The target is a DUF2691 family protein from Paenibacillaceae.

Target sequence: MKRGIQFQIPNEYGSFLGEILKPIKIADYDWFVGGEESYVVVENSLGDSLFPDRVMGMAGEELQQMIDGNNYYLIFANLKAYPRGATIIDIETYEDYAESECRLALLVIDSSYVAVYIKDAEKREEMLEHIKRLGYEALHYITDDNDVRTKLSVW

Starting minibinder sequence: GYRLPSGIPVEVGGRRRLVPPQEILDAVDRYIRDNPDLVPVEVRLFRIPNANGRPEYLARINDENGSSVLVTYDADTFEVATVHRR

Folding the sequences together gives this model.
């Protein structure tokens, strides 16, 4: 069973979250945001944290502005999309994710490794084609058989 | 695990195994010594992008009061490049 996709982004400053999530109507969701090690870049230097401390319900409009409106460096990021008005919980495992109302989980690890879990098969395929067009490296499916991740977290 | 000369624990971040050279540990330890208002409980150390062709280390110095200081170092000279207090 396909769970999502994984790929690698350049280890660079940029706006990669905005590029990656472009096919997603971010504003249609409420978001868990746990980006513990990502920083705004100002004049080629690291500035404030890109995200506030752990947020259990950021409106998608606000998230959109943050990831499109800034240049940043992603070391770790942890974003999870819920239907608007859903109860947002702290998801620890793929099993928790699968049983929850969460629709999409995005993890950035080690400044380069990206995993995007998407429950909706059509949106998952759209994301795959989008990432393929962007030309990011090592693109492949995450499946029940190949997923070695024990936790849906960045640490 | 790793520790600063002062004994403060160092966590090397990310999935990539990074063996920090003694020079970066010494540099971070010196920064803390030179900033006695800090009461650090841990340091998180990362290798960060080679911005403008210069490789860097990032040290996040976590204070007991919940605040942190981000210090970047030139990876060739181990001199402080930037400081940001959070």
């Amino acid at each position: 069973m396909k769970r999502g996709i994984q790929f690698q982004i350049p280890n660079e400053y940029g706006s990669f979250l905005g590029e990656i999530l472009k096919p997603i109507k971010i504003a249609d969701y409420d978001w868990f945001v746990g980006g513990e090690e990502s920083y705004v870049v100002v004049e080629n230097s690291l500035g404030d944290s890109l995200f506030p401390d752990r947020v259990m319900g950021m409106a998608g409009e606000e998230l959109q502005q943050m990831i499109d409106g800034n240049n940043y460096y992603l070391i770790f990021a942890n974003l999870k999309a819920y239907p608007r008005g859903a109860t947002i919980i702290d998801i620890e495992t793929y099993e928790d994710y699968a049983e929850s109302e969460c629709r999409l989980a995005l993890l950035v690890i080690d400044s380069s490794y990206v995993a995007v879990y998407i429950k909706d098969a059509e949106k998952r395929e759209e994301m795959l084609e989008h990432i393929k067009r962007l030309g990011y490296e090592a693109l492949h499916y995450i499946t029940d058989d190949n997923d070695v991740r024990t936790k849906l977290s960045v640490w | 695990g790793y520790r600063l000369p002062s004994g403060i624990p160092v966590e090397v971040g990310g999935r990539r195994r990074l063996v920090p050279p003694q020079e970066i540990l010494d540099a971070v330890d010196r920064y803390i010594r030179d900033n006695p208002d800090l009461v650090p409980v841990e340091v998180r150390l990362f290798r960060i992008p080679n911005a403008n062709g210069r490789p860097e280390y990032l040290a996040r110095i976590n204070d007991e009061n919940g605040s942190s200081v981000l210090v970047t170092y030139d990876a060739d000279t181990f001199e402080v490049a930037t400081v940001h207090r959070r």

All structures and effects of sequence changes described here are inferred from computational predictions, not measured.

## Candidate 1: Glu11 and Leu58

The binder receives glutamine in place of Glu11, a loop residue against the target's Trp155, and valine in place of Leu58, which meets the target's Leu46 from strand 2. The predicted effect is neutral, so the starting design remains the parent, the best design so far. Gln11 still touches Trp155, while Val58 has no stable partner. The binder's Leu70 now reaches Leu46, perhaps compensating.

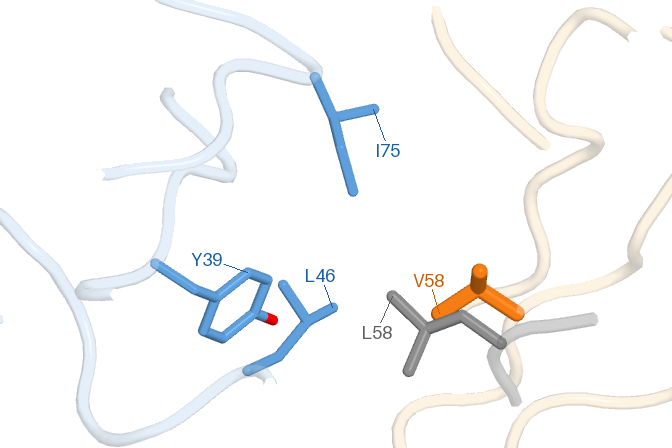
Valine (orange) in place of the binder's Leu58 (gray), with target residues Tyr39, Leu46 and Ile75 (blue). Here and below, any dashes link polar atoms that lie close in one sampled model; some don't hold up in repeat predictions, and the text doesn't count them.

## Candidate 2: Phe46 and Leu70

This candidate has leucine in place of Phe46 on strand 1 and methionine in place of Leu70 on strand 3. Phe46 lies against the target's Glu37, Ile75, Phe76 and Trp155, and Leu70 against its Tyr39. The pair is expected to hurt. No reliable arrangement of the complex emerges, so although losing the broad aromatic ring is a plausible cause, neither replacement can be singled out.

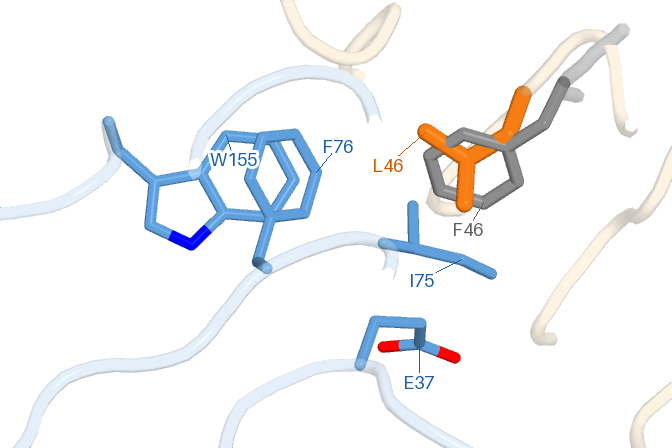
Leucine in place of Phe46, with the target's Glu37, Ile75, Phe76 and Trp155.

## Candidate 3: Glu11 and Gly13

Arginine stands in place of Glu11, beside the target's Trp155, and proline in place of Gly13, a loop residue that only grazes the target's Phe76, Asp110 and Trp155. The predicted effect is positive, and both are carried forward. Arg11 retains the Trp155 contact, and Pro13 settles against Phe76 and Asp110. Proline may add nonpolar surface and stiffen the loop, but its contribution cannot be separated from arginine's.

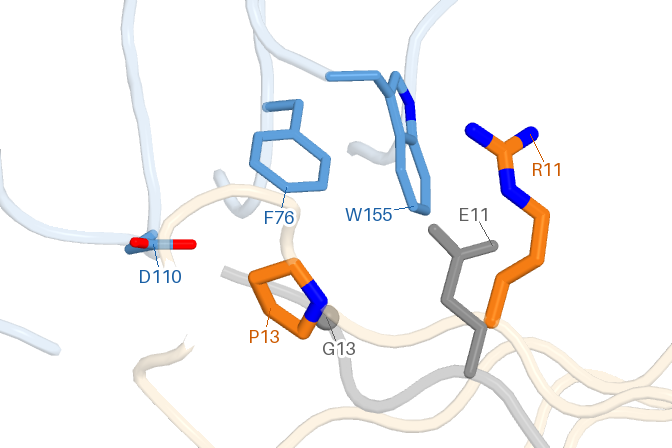
Proline in place of Gly13 and arginine in place of Glu11, with the target's Phe76, Asp110 and Trp155.

## Candidate 4: Ile48

On strand 1, tryptophan goes in place of Ile48, which rests on the target's Tyr73. This is expected to hurt. The complex is modelled too uncertainly to assign contacts, though the bulky indole may fit less well than a compact, branched side chain.

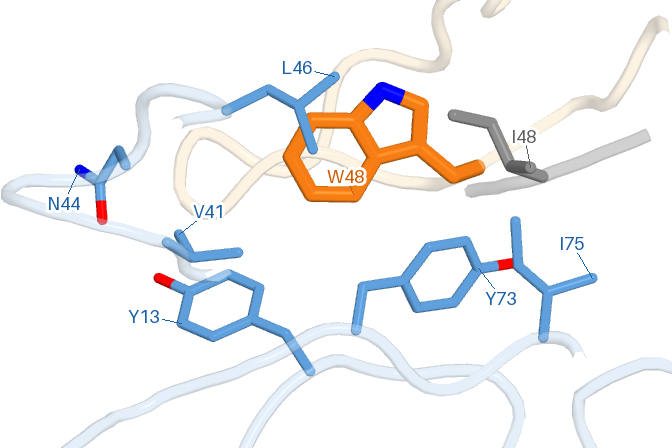
Tryptophan in place of Ile48, with target residues including Tyr13, Leu46, Tyr73 and Ile75.

## Candidate 5: Ile48

Arginine in place of Ile48 alters the same contact with the target's Tyr73. The predicted effect is negative, and isoleucine stays. Again there is no dependable structure to interpret, but a long, charged side chain would plausibly suit this largely nonpolar patch poorly.

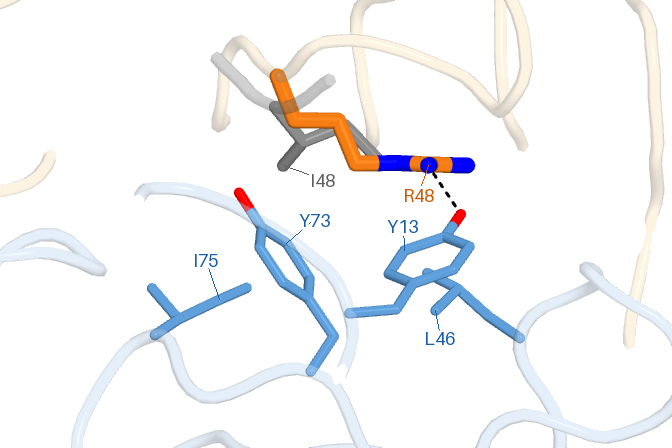
Arginine in place of Ile48, with the target's Tyr13, Leu46, Tyr73 and Ile75.

## Candidate 6: Arg60

Strand 2 carries threonine in place of Arg60, which lies along the target's Glu37 and forms a salt bridge with it. Little change is predicted, and the parent is retained. Thr60 only brushes the target's Glu37 and Tyr39, while the binder's Phe46 and Ala51 lose touch with Trp155 and Tyr13, respectively. The salt bridge appears dispensable here.

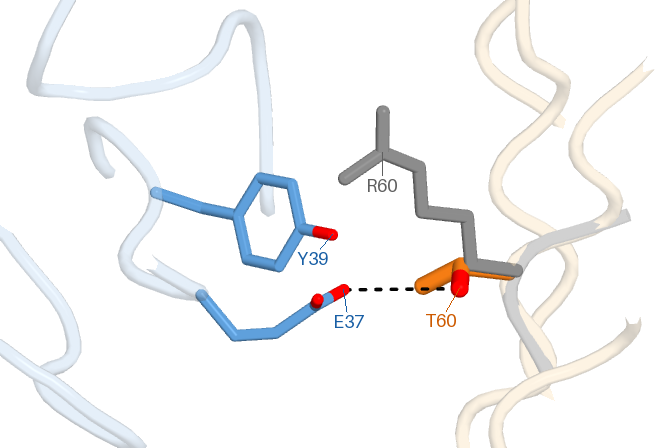
Threonine in place of Arg60, with the target's Glu37 and Tyr39.

## Candidate 7: Ala51

Glutamine is put in place of Ala51, a loop residue touching the target's Tyr13 and Asn44. It is expected neither to help nor to hurt, and is not kept. Gln51 meets Asn44 but not Tyr13, suggesting that the tyrosine contact can be spared.

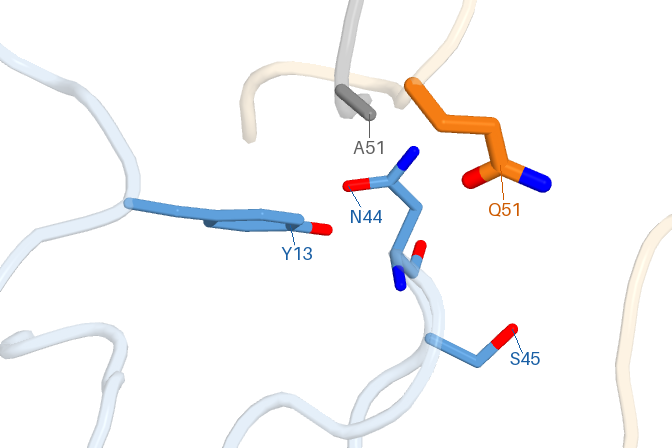
Glutamine in place of Ala51, with the target's Tyr13, Asn44 and Ser45.

## Candidate 8: Leu70

Phenylalanine in place of Leu70 enlarges the strand 3 side chain facing the target's Tyr39. The predicted effect is negative. The ring still meets Tyr39, but the binder's His84 loses its contact with the target's Gly47 and its hydrogen bond to Asp48, and Ala51 parts from the target's Tyr13. The added bulk may shift how the binder's sheet sits.

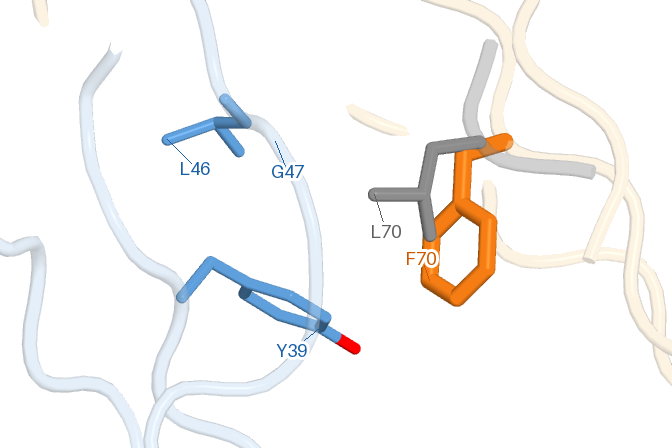
Phenylalanine in place of Leu70, with the target's Tyr39, Leu46 and Gly47.

## Candidate 9: Arg86

At the binder's C terminus, glutamine appears in place of Arg86, which hydrogen-bonds to the target's Ser49. The replacement is expected to help and joins the parent. Gln86 bonds to both the side chain and backbone of Ser49, and the binder's Arg60 gains a hydrogen bond to the target's Tyr39. A shorter amide, able to donate and accept hydrogen bonds, may match this loop better.

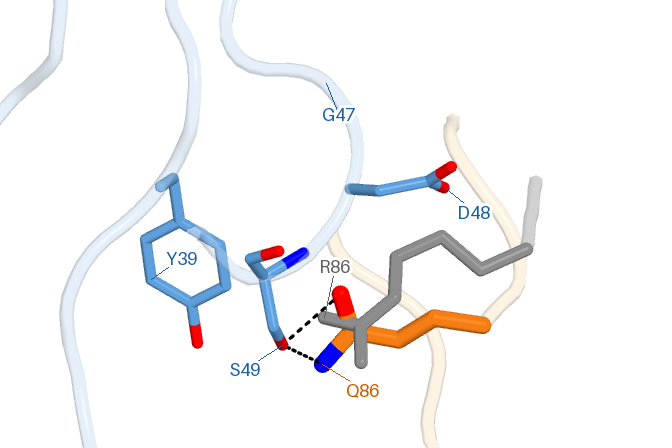
Glutamine in place of Arg86, with the target's Tyr39, Gly47, Asp48 and Ser49.

## Candidate 10: Pro13 and Arg44

Asparagine goes in place of both Pro13 and Arg44. In this parent, Pro13 only skims the target's Asp110, while Arg44, on strand 1, forms a salt bridge with its Glu37 and leans on its Trp155. Together they have a negative predicted effect.

Asn13 reaches the target's Phe76 and Trp155, but Asn44 scarcely meets Glu37. The binder's Phe46 trades Trp155 for Phe76, and the hydrogen bonds gained in candidate 9 disappear. Losing arginine's charge and reach could be responsible, as could a looser loop.

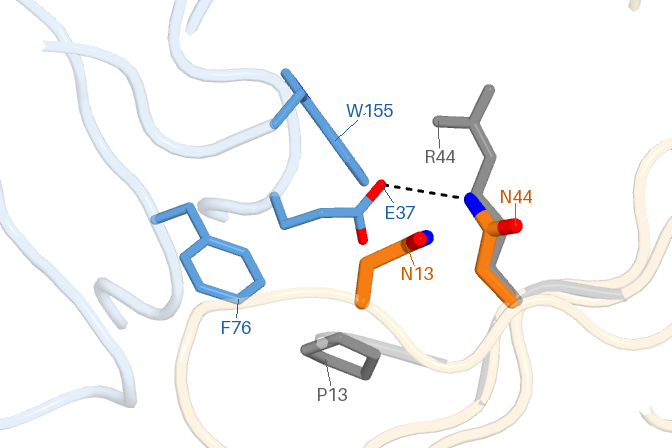
Asparagine in place of Pro13 and Arg44, with the parent overlaid on the new pose beside the target's Glu37, Phe76 and Trp155.

## Candidate 11: Arg60

Here lysine is in place of Arg60, which pairs with the target's Glu37 and hydrogen-bonds to its Tyr39 and Glu36 backbone. The prediction is essentially unchanged, so arginine stays. Lys60 preserves the salt bridge and the Tyr39 bond, as befits a conservative replacement. The Glu36 bond is lost, as is that from the binder's Gln86 to the Ser49 backbone, apparently at little cost.

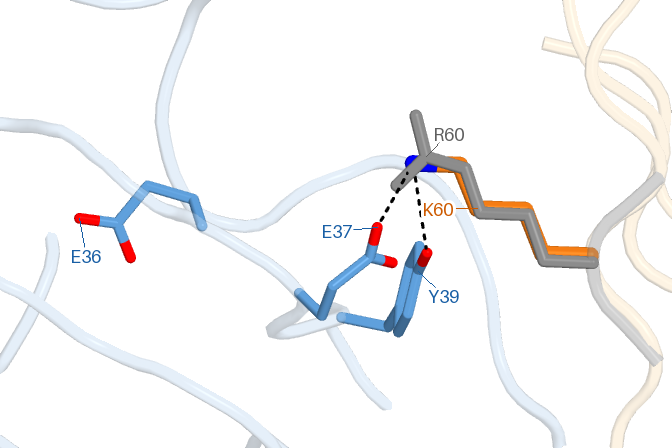
Lysine in place of Arg60, with the target's Glu36, Glu37 and Tyr39.

## Candidate 12: Ile48

Tryptophan in place of Ile48, the neighbor of the target's Tyr73, is now tested in the parent carrying Gln86. It is expected to hurt here too. Trp48 spreads across the target's Tyr13, Leu46, Tyr73 and Ile75, and new packing appears elsewhere, although the binder's His84 no longer rests against Asp48. The broader contact does not explain the outcome; accommodating the indole may strain the fit.

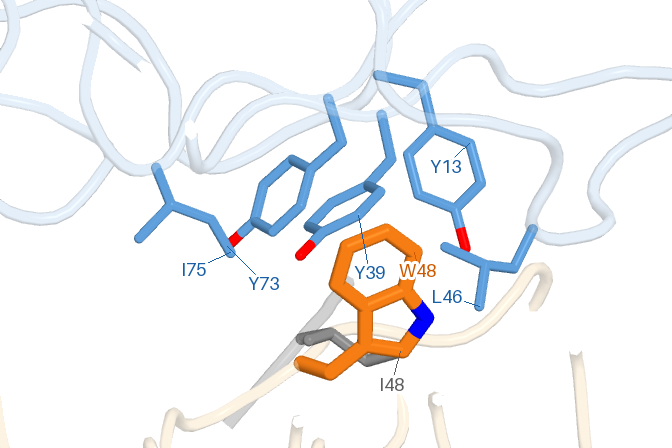
Tryptophan in place of Ile48, with the target's Tyr13, Tyr39, Leu46, Tyr73 and Ile75.

## Candidate 13: Phe46 and Arg60

Methionine in place of Phe46 accompanies glutamate in place of Arg60. In the parent, Phe46 covers the target's Glu37, Ile75 and Trp155, and Arg60 engages its Glu36, Glu37 and Tyr39. The predicted effect is strongly negative. Met46 retains only Ile75, and Glu60 brings a negative charge close to Glu37. Since threonine is tolerated at position 60, repulsion, reduced packing or both seem likelier causes than the missing salt bridge alone.

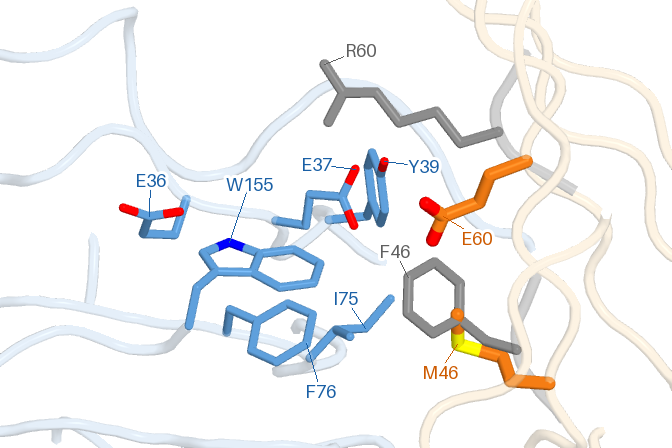
Glutamate in place of Arg60 and methionine in place of Phe46, with the target's Glu36, Glu37, Tyr39, Ile75, Phe76 and Trp155.

## Candidate 14: Arg16

The binder takes methionine in place of Arg16, a loop residue that hydrogen-bonds to the target's Ser112 and Asp110 backbone. This is expected to help greatly, and the candidate becomes the parent. Met16 lies against Asp110 without those bonds, and the binder's Pro13 gains contact with the target's Trp155. A flexible, uncharged side chain may be cheaper to bury and let this arginine-rich loop settle better.

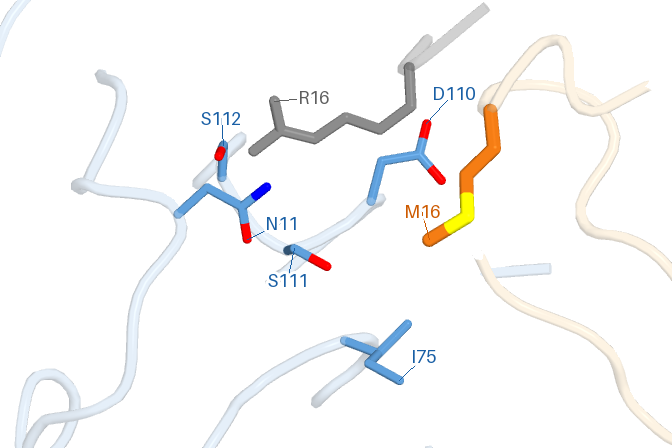
Methionine in place of Arg16, with the target's Asn11, Ile75, Asp110, Ser111 and Ser112.

## Candidate 15: Ala51

Lysine in place of Ala51 lengthens the loop residue beside the target's Tyr13 and Asn44. A large negative effect is predicted. Lys51 touches only Asn44, but so does the tolerated glutamine, so contacts do not account for the difference. The positive charge may be unwelcome here.

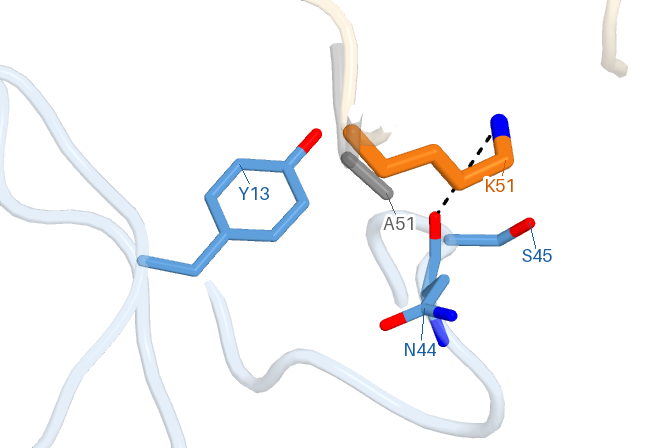
Lysine in place of Ala51, with the target's Tyr13, Asn44 and Ser45.

## What the predictions favor

Candidate 14 ranks highest, far above the start, and carries Arg11, Pro13, Met16 and Gln86.

Its sequence: GYRLPSGIPVRVPGRMRLVPPQEILDAVDRYIRDNPDLVPVEVRLFRIPNANGRPEYLARINDENGSSVLVTYDADTFEVATVHRQ

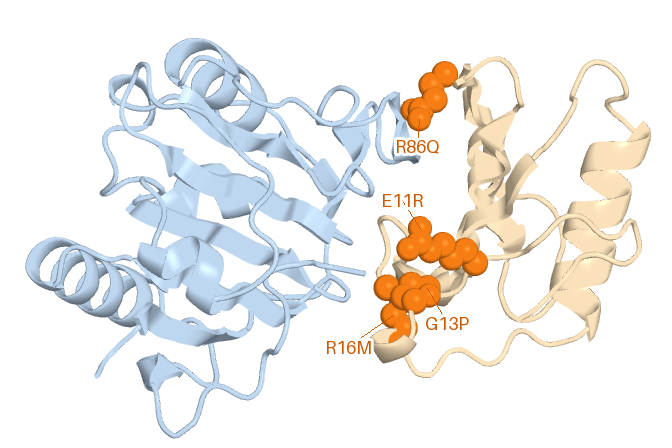
The final complex, with the target in pale blue, the binder in pale orange and side chains that differ from the start as orange spheres.

On the binder's strands, the predictions favor nonpolar side chains of matched size: Ile48 against the target's Tyr73, Leu70 against its Tyr39, and probably aromatic Phe46 against its Ile75 and Trp155. Arg44 and Arg60 complement the target's Glu37, although position 60 also accepts lysine or threonine. The evidence for Phe46 and Arg44 comes only from paired replacements.

In the binder's loops, the predictions favor Arg11 together with Pro13 near the target's Trp155 and Phe76, uncharged Met16 against its Asp110, and a neutral residue at position 51. His84 and Gln86 supply hydrogen bonds to the target's Asp48 and Ser49. The choices to avoid, on these predictions, are tryptophan or arginine at position 48, phenylalanine at 70, lysine at 51 and, probably, an acidic side chain at 60.